The target is a bacterial single-stranded DNA-binding protein, which coats exposed DNA strands during replication and repair. The site is a patch of strands and adjoining loops that mixes hydrophobic and charged side chains.

Target sequence: MDVNKAIVLGRLIKDPVAKSLPTGAEISIFTLATNYVWKDAKSKEKKENVEFHPVVCWGRIAKVANKYLTKGSQIYLEGRLKTRNWEDKSGQKHYKTEIVASEMNMLGGGKKKEEKKQDELANEEITIEEVPVDNNEK

Starting antibody Fv: VH: EVQLVQSGAEVKKPGSSVKVSCKASGYSFEAYTVHWVRQAPGQGLEWIGEIVALDGDTKYNQKFKDRATLTVDKSTSTAYMELSSLRSEDTAVYYCAREGAGGPVGALDVWGQGTLVTVSS VL: DIQMTQSPSSVSASVGDRVTITCKASQSSIKKLAWYQQKPGKSPKLLIWKTGNLLSGVPSRFSDSGSGTDFTLTISSLQPEDFATYFCQQSDRTSWTFGGGTKVEIK

Predicted complex (target, then binder):
Amino acid sequence: MDVNKAIVLGRLIKDPVAKSLPTGAEISIFTLATNYVWKDAKSKEKKENVEFHPVVCWGRIAKVANKYLTKGSQIYLEGRLKTRNWEDKSGQKHYKTEIVASEMNMLGGGKKKEEKKQDELANEEITIEEVPVDNNEK
Amino acid sequence: EVQLVQSGAEVKKPGSSVKVSCKASGYSFEAYTVHWVRQAPGQGLEWIGEIVALDGDTKYNQKFKDRATLTVDKSTSTAYMELSSLRSEDTAVYYCAREGAGGPVGALDVWGQGTLVTVSS
Amino acid sequence: DIQMTQSPSSVSASVGDRVTITCKASQSSIKKLAWYQQKPGKSPKLLIWKTGNLLSGVPSRFSDSGSGTDFTLTISSLQPEDFATYFCQQSDRTSWTFGGGTKVEIK
Repeated sequence: MDVNKAIVLGRLIKDPVAKSLPTGAEISIFTLATNYVWKDAKSKEKKENVEFHPVVCWGRIAKVANKYLTKGSQIYLEGRLKTRNWEDKSGQKHYKTEIVASEMNMLGGGKKKEEKKQDELANEEITIEEVPVDNNEK
Repeated sequence: EVQLVQSGAEVKKPGSSVKVSCKASGYSFEAYTVHWVRQAPGQGLEWIGEIVALDGDTKYNQKFKDRATLTVDKSTSTAYMELSSLRSEDTAVYYCAREGAGGPVGALDVWGQGTLVTVSS
Repeated sequence: DIQMTQSPSSVSASVGDRVTITCKASQSSIKKLAWYQQKPGKSPKLLIWKTGNLLSGVPSRFSDSGSGTDFTLTISSLQPEDFATYFCQQSDRTSWTFGGGTKVEIK
């Protein structure tokens, strides 16, 4: 069987963009940054590479993302890769690969009063049913 | 060594515009938000606005919204602030600064050296 | 917009003194408050972010406290290099605002 799985732990570069479809379906769109740090063998300097991962969430996971995630939030995310394409007015093809989220765990920050403590417990592990996304509509 | 290096001091006439550059090095420019803050002589700090380096998304202090323009050039890791319709009260040191990602979100952890803009007739 | 009112505007102190600076917000529930140090002719330097989070490399004699509208920066034992102007800053709203500053001077 084929496997399509992306697993990332990273931080949001800005707040999610929330969208609602006419059907009432909720969408959350955000970008995660993941850092890779190493020491260059030749120069002995620390080096850093950052990868950016566009993420699309649907349904319940989108509602949680829109309500609780902000710039700088650290999350563990699992999903599948989905590449969508389109053709612009000049006839040039464009492609965008996104992670369609299937599971998200918010990694907590500092401690707060009772209200925050309850929110952390309620949102420690968040999973949803699989939500297939088709970006190849005609 | 994370650095923000700004363009040099400028002397401008009232009614003109100024464009200050801020070149970043030593970090992943696209992963951060750049802010602009000014300080008039002998005065406190005044926030002008911010720009997300990845996509150019901006937010402005209402006071400057119709005169300030923030941009980035990702290929050179450089942020720019343009201020138009200059007045004498715009005489200040203009700073660029990086907002921390992850840790010091909501604070400015690296600052440029400042650019003095003098507006005089 | 949220106005940040610092007091005192200046304080004269000796090396070894405990110095306390206050910062009051015009609206409650400020959760993202930062403190900066600025020496003459230099850029500000971040000391503390999100109340209680000391930036790496900042001496442990610096601390802050507060919630809601009332915040304090404390220097437990003033050193010669601590003579500077200190600013608070909030980032809870779209427009970030700074306090007016507190100058710490040698007595």

Heavy- and light-chain residues carry the prefixes H: and L:, target residues have none, and numbering is sequential along each chain. The structures are predictions, and every outcome is computed from them rather than measured.

At the start, H:Ser28 lies against Val50, H:Glu30 and H:Ala31 against Phe52, and H:Leu54 against Ile13 and Phe52. H:Asp55 and H:Asp57 form salt bridges with Lys14, as H:Glu50 and H:Glu99 do with Lys71.

What happens when L:K31Y replaces a CDR-L1 lysine with tyrosine?

The variant ranks higher and becomes the running best. The lysine has no stable partner, whereas the tyrosine, in a shifted pose, rests against Thr70 and hydrogen-bonds to it. A ring tipped with a hydroxyl plausibly suits threonine, which offers both a methyl group and a hydroxyl.

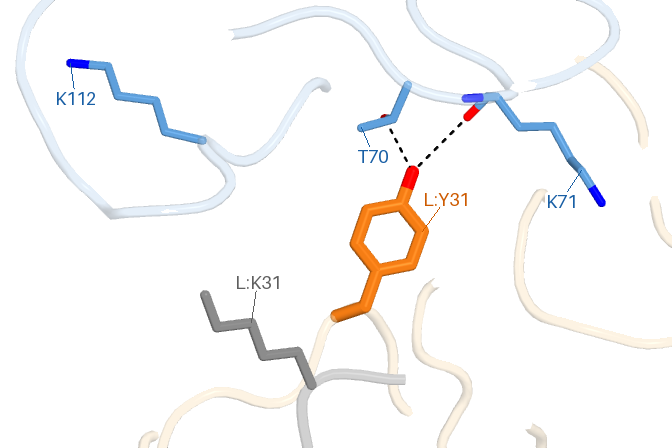
L:K31Y is shown with Thr70, Lys71 and Lys112, with the old side chain gray, the new one orange and target residues blue. Here and below, any dashes link polar atoms that lie close in one sampled model; only those that persist from model to model count as bonds in the text.

How does H:A31I, a larger hydrophobic residue in CDR-H1, compare?

It ranks far lower, so alanine stays. H:Ala31 sits against Phe52, while the isoleucine variant cannot be placed reliably on the target. There may be too little room for a branched side chain.

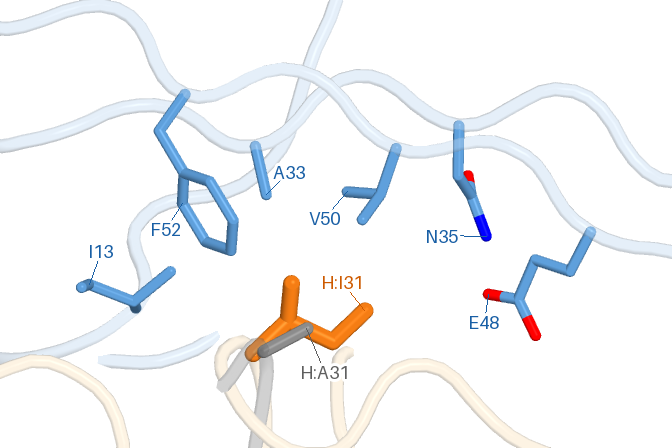
H:A31I is shown with target residues including Ile13, Val50 and Phe52.

What does adding an acid to CDR-H3 with H:G102D do?

Predicted affinity is about the same, and glycine is kept. H:Gly102 only grazes Arg11 and Gly72, whereas aspartate forms a salt bridge with Arg11 as the pose shifts. The cost of desolvating the charge or losing glycine's flexibility may offset that bridge.

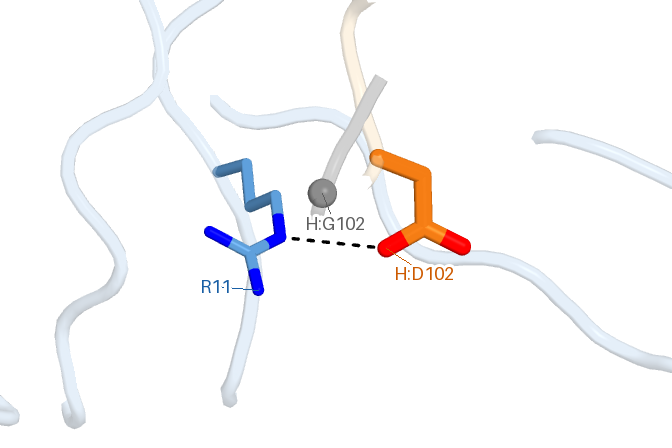
H:G102D is shown beside Arg11.

Where does H:S28F, an aromatic substitution in CDR-H1, rank?

It is far inferior by the score and is dropped. In the running best, H:Ser28 hydrogen-bonds to Glu48 and touches Val50. Phenylalanine's side chain cannot make that bond, but the variant has no dependable pose, so the cause remains uncertain.

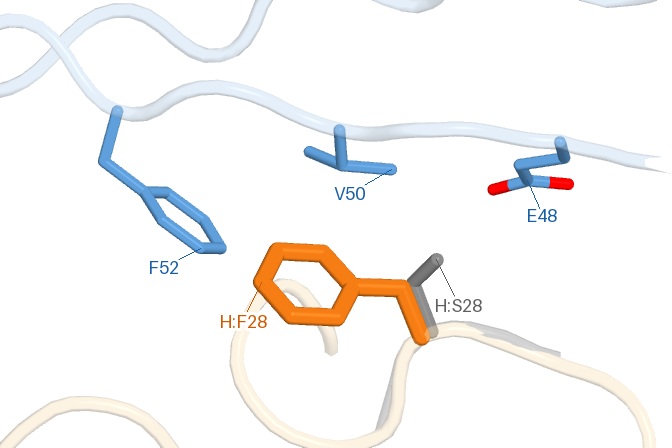
The H:S28F variant is laid onto the earlier pose, beside Glu48, Val50 and Phe52.

What follows when H:E99H exchanges a CDR-H3 glutamate for histidine?

Predicted affinity is much lower, and glutamate remains. H:Glu99 lies along Lys71 and pairs with its charge, while the variant yields no trustworthy placement. Histidine is shorter and mostly neutral, so losing the salt bridge is a likely cause.

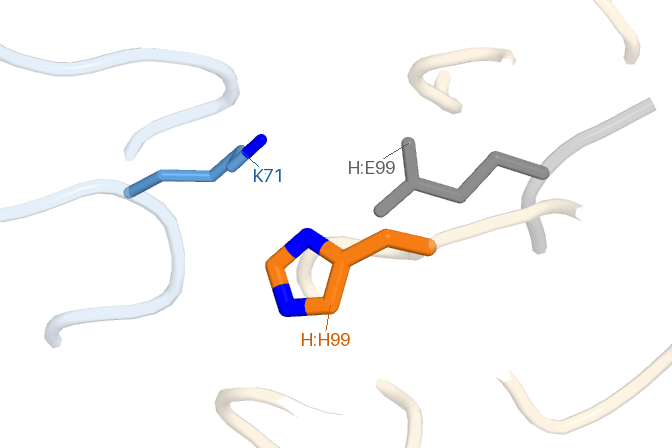
H:E99H is shown beside Lys71.

How does an amide fare in place of a CDR-H2 acid, as in H:D57Q?

This variant ranks far lower and is set aside. H:Asp57 forms a salt bridge with Lys14 that neutral glutamine cannot reproduce, and no convincing pose emerges. Neighbouring H:Asp55 apparently cannot make up the difference.

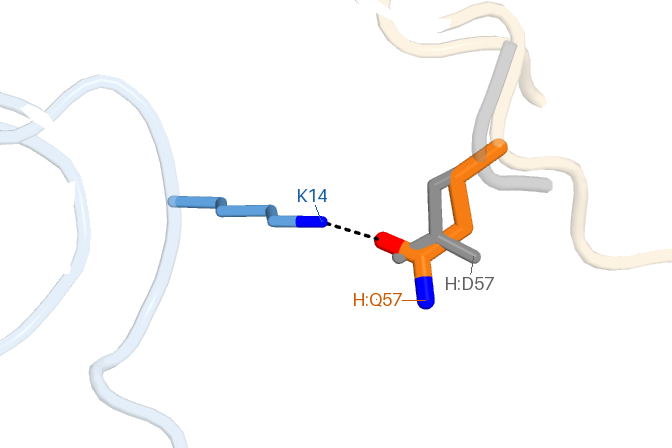
H:D57Q is shown beside Lys14.

What is the effect of lengthening a CDR-H3 side chain with H:A101L?

The variant is superior by the score and takes over as the running best. Alanine brushes only Arg11. With the pose adjusted, leucine also reaches Leu12, Ile13, Lys71 and Gly72. Every touch is light, but together they may give a closer fit to this surface.

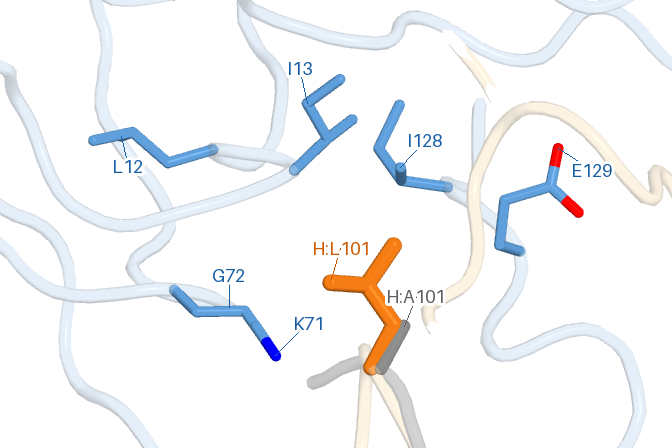
H:A101L is shown near Leu12, Ile13, Lys71 and Gly72, with the old binder laid onto the new pose.

What comes of placing tryptophan in CDR-L2 with L:S56W?

It ranks lower, so serine stays. Neither residue holds a lasting contact with the target, but the pose moves and H:Glu99 loses its packing against Lys71. The penalty may therefore be indirect.

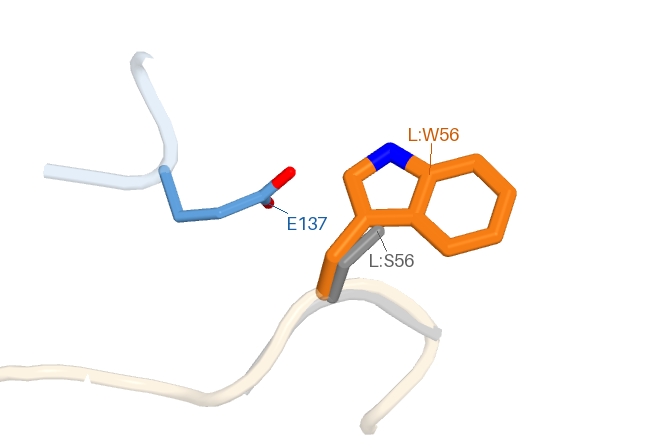
L:S56W is shown with Glu137, with the old binder laid onto the new pose.

How does the design respond to H:L54H in CDR-H2?

Predicted affinity is higher, and histidine joins the running best. The pose shifts, yet histidine lies against Ile13 and Phe52 just as leucine does. Its flat ring may fit the aromatic Phe52 better, though the unchanged partners do not explain the gain.

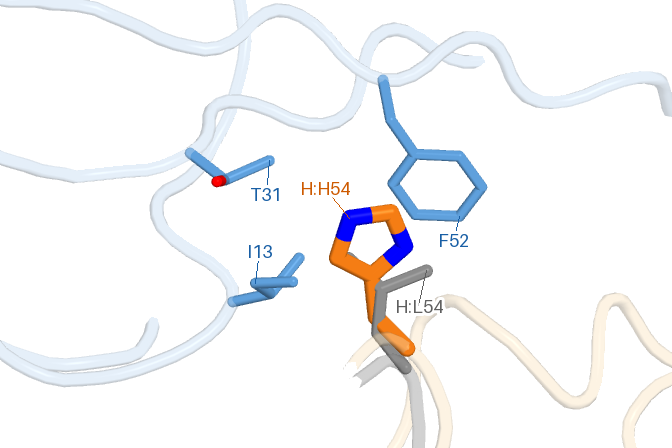
H:L54H is shown with Ile13, Thr31 and Phe52.

What does removing a CDR-L2 charge with L:K50Q do?

The ranking is essentially unchanged, and lysine is retained. Neither side chain engages the target consistently, which fits a position where charge matters little.

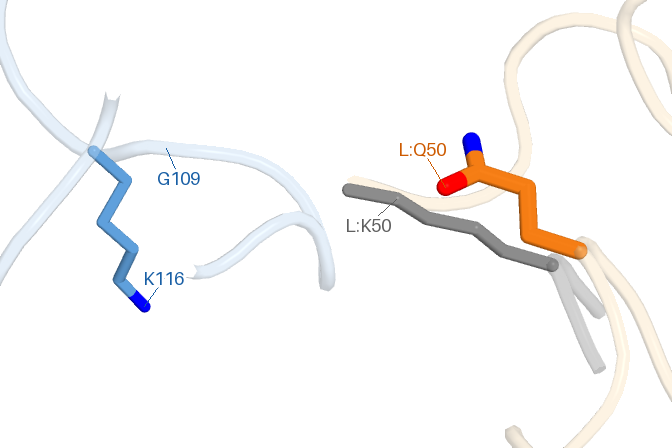
L:K50Q is shown with Gly109 and Lys116.

What happens when H:L101E turns the CDR-H3 leucine into an acid?

The result is inferior by the score, and leucine stays. In the running best, H:Leu101 now rests on Gly72. Glutamate instead lies against Arg11 in an altered pose, without forming a salt bridge. An unpaired charge probably suits this spot less well than a nonpolar side chain.

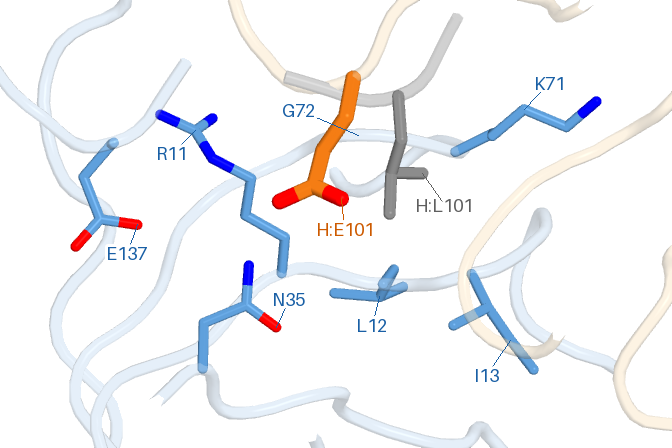
H:L101E is shown with target residues including Arg11, Lys71 and Gly72.

How does L:N53I, a polar-to-hydrophobic substitution in CDR-L2, compare?

It ranks about level with the running best and is not carried forward. Although the pose moves, neither asparagine nor isoleucine finds a regular partner on the target.

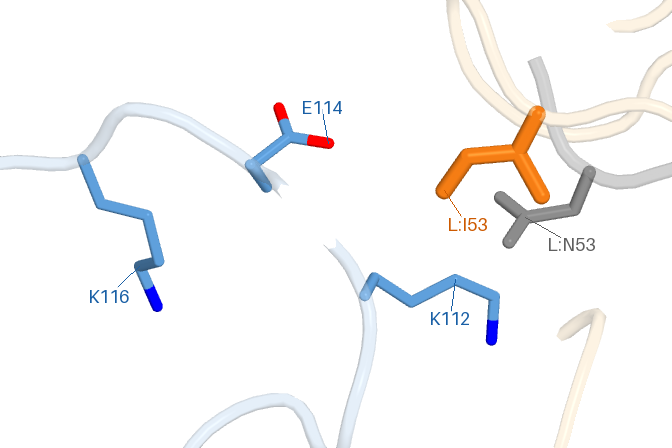
L:N53I is shown with Lys112, Glu114 and Lys116.

What results from putting aspartate into CDR-H1 with H:T33D?

Predicted affinity is lower, so threonine is kept. H:Thr33 hydrogen-bonds to Lys71, and aspartate turns that into a salt bridge. Lys71 already pairs with H:Glu50 and H:Glu99, however, so another acid may bring more repulsion and desolvation cost than attraction.

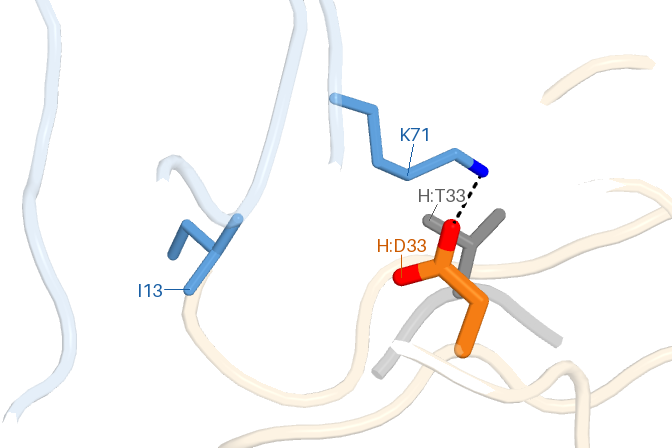
H:T33D is shown with Ile13 and Lys71.

Where does L:K50N, with a short amide in CDR-L2, stand?

The score hardly separates it from the running best, which keeps lysine. In a shifted pose, asparagine meets Lys111, whereas L:Lys50 has no settled contact. The added touch seems to contribute little.

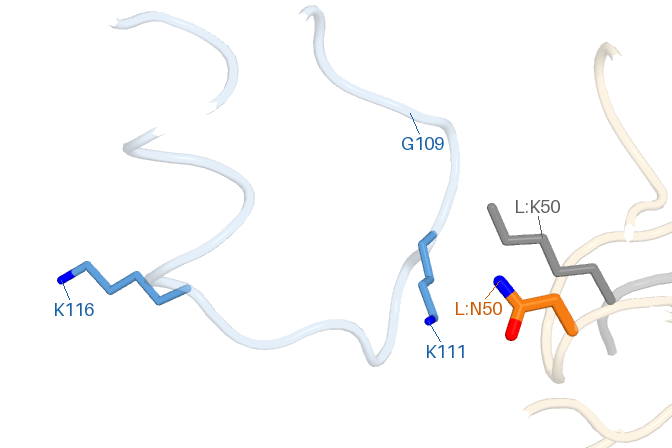
L:K50N is shown with Gly109, Lys111 and Lys116.

What happens when H:A31N puts a polar side chain in place of the CDR-H1 alanine?

The variant ranks far lower and is discarded. Asparagine trades alanine's contact with Phe52 for one with Val50 and a hydrogen bond to Asn35. The pose shifts, and L:Arg93 gains a hydrogen bond to the Leu69 backbone, but H:Ser28 loses both Glu48 and Val50. Taken with H:A31I, this suggests that the position needs a small residue, since polar and nonpolar enlargements both fare badly.

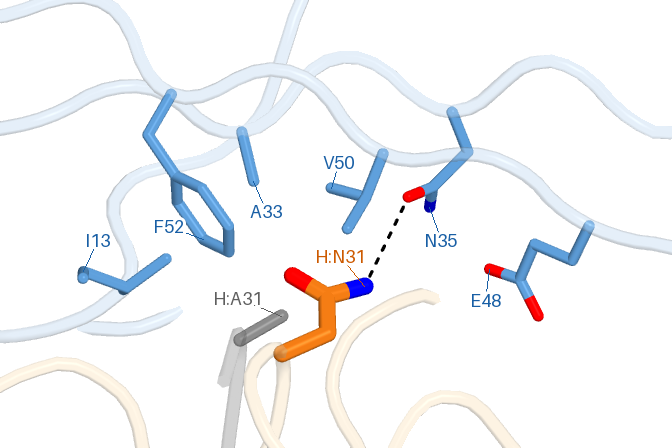
H:A31N is shown with target residues including Asn35, Glu48, Val50 and Phe52.

What does H:T33V do by exchanging a hydroxyl for a methyl group?

Predicted affinity is far lower, and threonine again stays. Valine only skims Ile13 and Lys71, and the hydrogen bond to Lys71 is gone. Elsewhere, L:Tyr31 loses its hydrogen bond to Thr70, while L:Arg93 gains one to the Leu69 backbone. Valine preserves the shape and aspartate supplies a charge, yet both fall short, which points to the neutral hydroxyl as the useful feature.

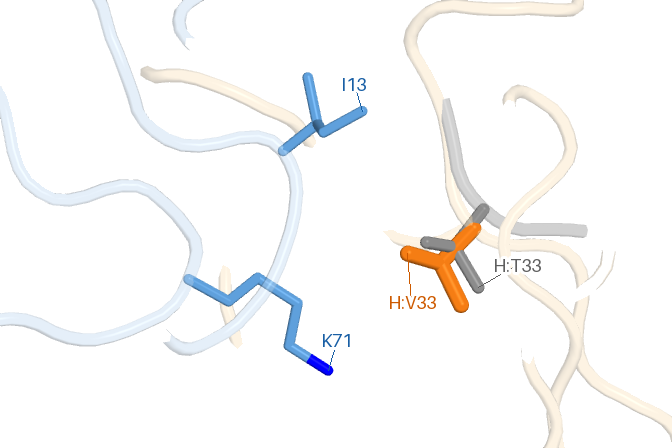
H:T33V is shown with Ile13 and Lys71.

How does H:S28Y, a tyrosine in CDR-H1, fare?

It ranks about the same, and serine is retained. As the pose shifts, tyrosine gives up serine's hydrogen bond to Glu48 and spreads across Glu48, Asn49, Val50 and Phe52, which may compensate. Neither bulk nor the missing bond alone can then explain H:S28F. Serine and tyrosine share a hydroxyl, but the contacts do not establish why phenylalanine differs so sharply.

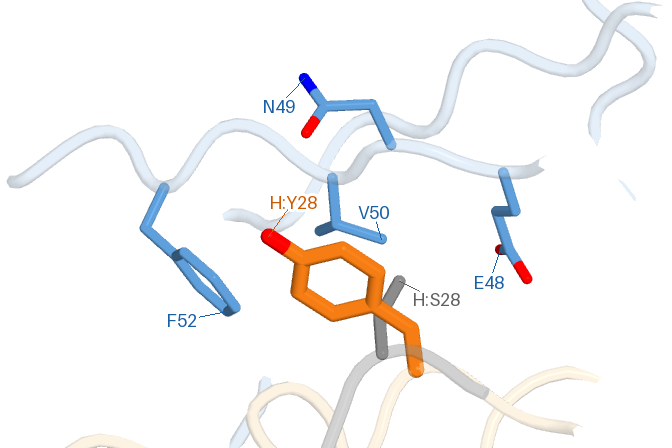
H:S28Y is shown with Glu48, Asn49, Val50 and Phe52.

The best variant overall is L:K31Y/H:L54H/H:A101L. It ranks far higher than the start, and its interface is predicted with moderate confidence.

Its sequence: VH: EVQLVQSGAEVKKPGSSVKVSCKASGYSFEAYTVHWVRQAPGQGLEWIGEIVAHDGDTKYNQKFKDRATLTVDKSTSTAYMELSSLRSEDTAVYYCAREGLGGPVGALDVWGQGTLVTVSS VL: DIQMTQSPSSVSASVGDRVTITCKASQSSIYKLAWYQQKPGKSPKLLIWKTGNLLSGVPSRFSDSGSGTDFTLTISSLQPEDFATYFCQQSDRTSWTFGGGTKVEIK

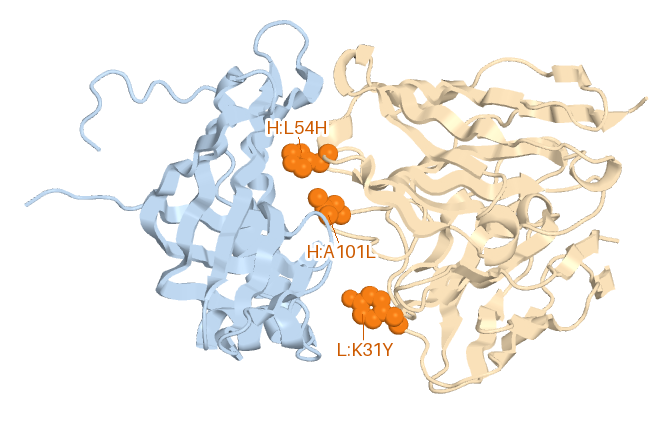
The whole final complex is shown with the target pale blue, the binder pale orange and the side chains that differ from the start as orange spheres.

Against this target, the predictions favor acids facing the loop lysines: H:Asp55 and H:Asp57 at Lys14, and H:Glu50 and H:Glu99 at Lys71. Of these, H:Asp57 and H:Glu99 are the ones varied, and both substitutions are very costly. Lys71 also takes a neutral hydrogen bond from H:Thr33 and packing from H:Val105, while L:Arg93 pairs with Asp15.

On the hydrophobic patch of Ile13, Val50 and Phe52, they favor a small H:Ala31 and the ring of H:His54, with H:Glu30 also against Phe52. H:Ser28 serves at the edge near Glu48, where tyrosine does about as well. Along the loop around Lys71, the preferred partners are the hydrogen-bonding L:Tyr31 at Thr70 and the nonpolar H:Leu101 at neighbouring Gly72.

The predictions argue against removing the tested acids, enlarging H:Ala31, replacing H:Thr33 or H:Leu101 with an acid, and taking the hydroxyl from H:Thr33. Phenylalanine in place of H:Ser28 and tryptophan in place of L:Ser56 are also disfavored, while the other CDR-L2 substitutions make little difference. A new salt bridge or hydrogen bond does not by itself raise predicted affinity, so each should be weighed against the contacts it displaces.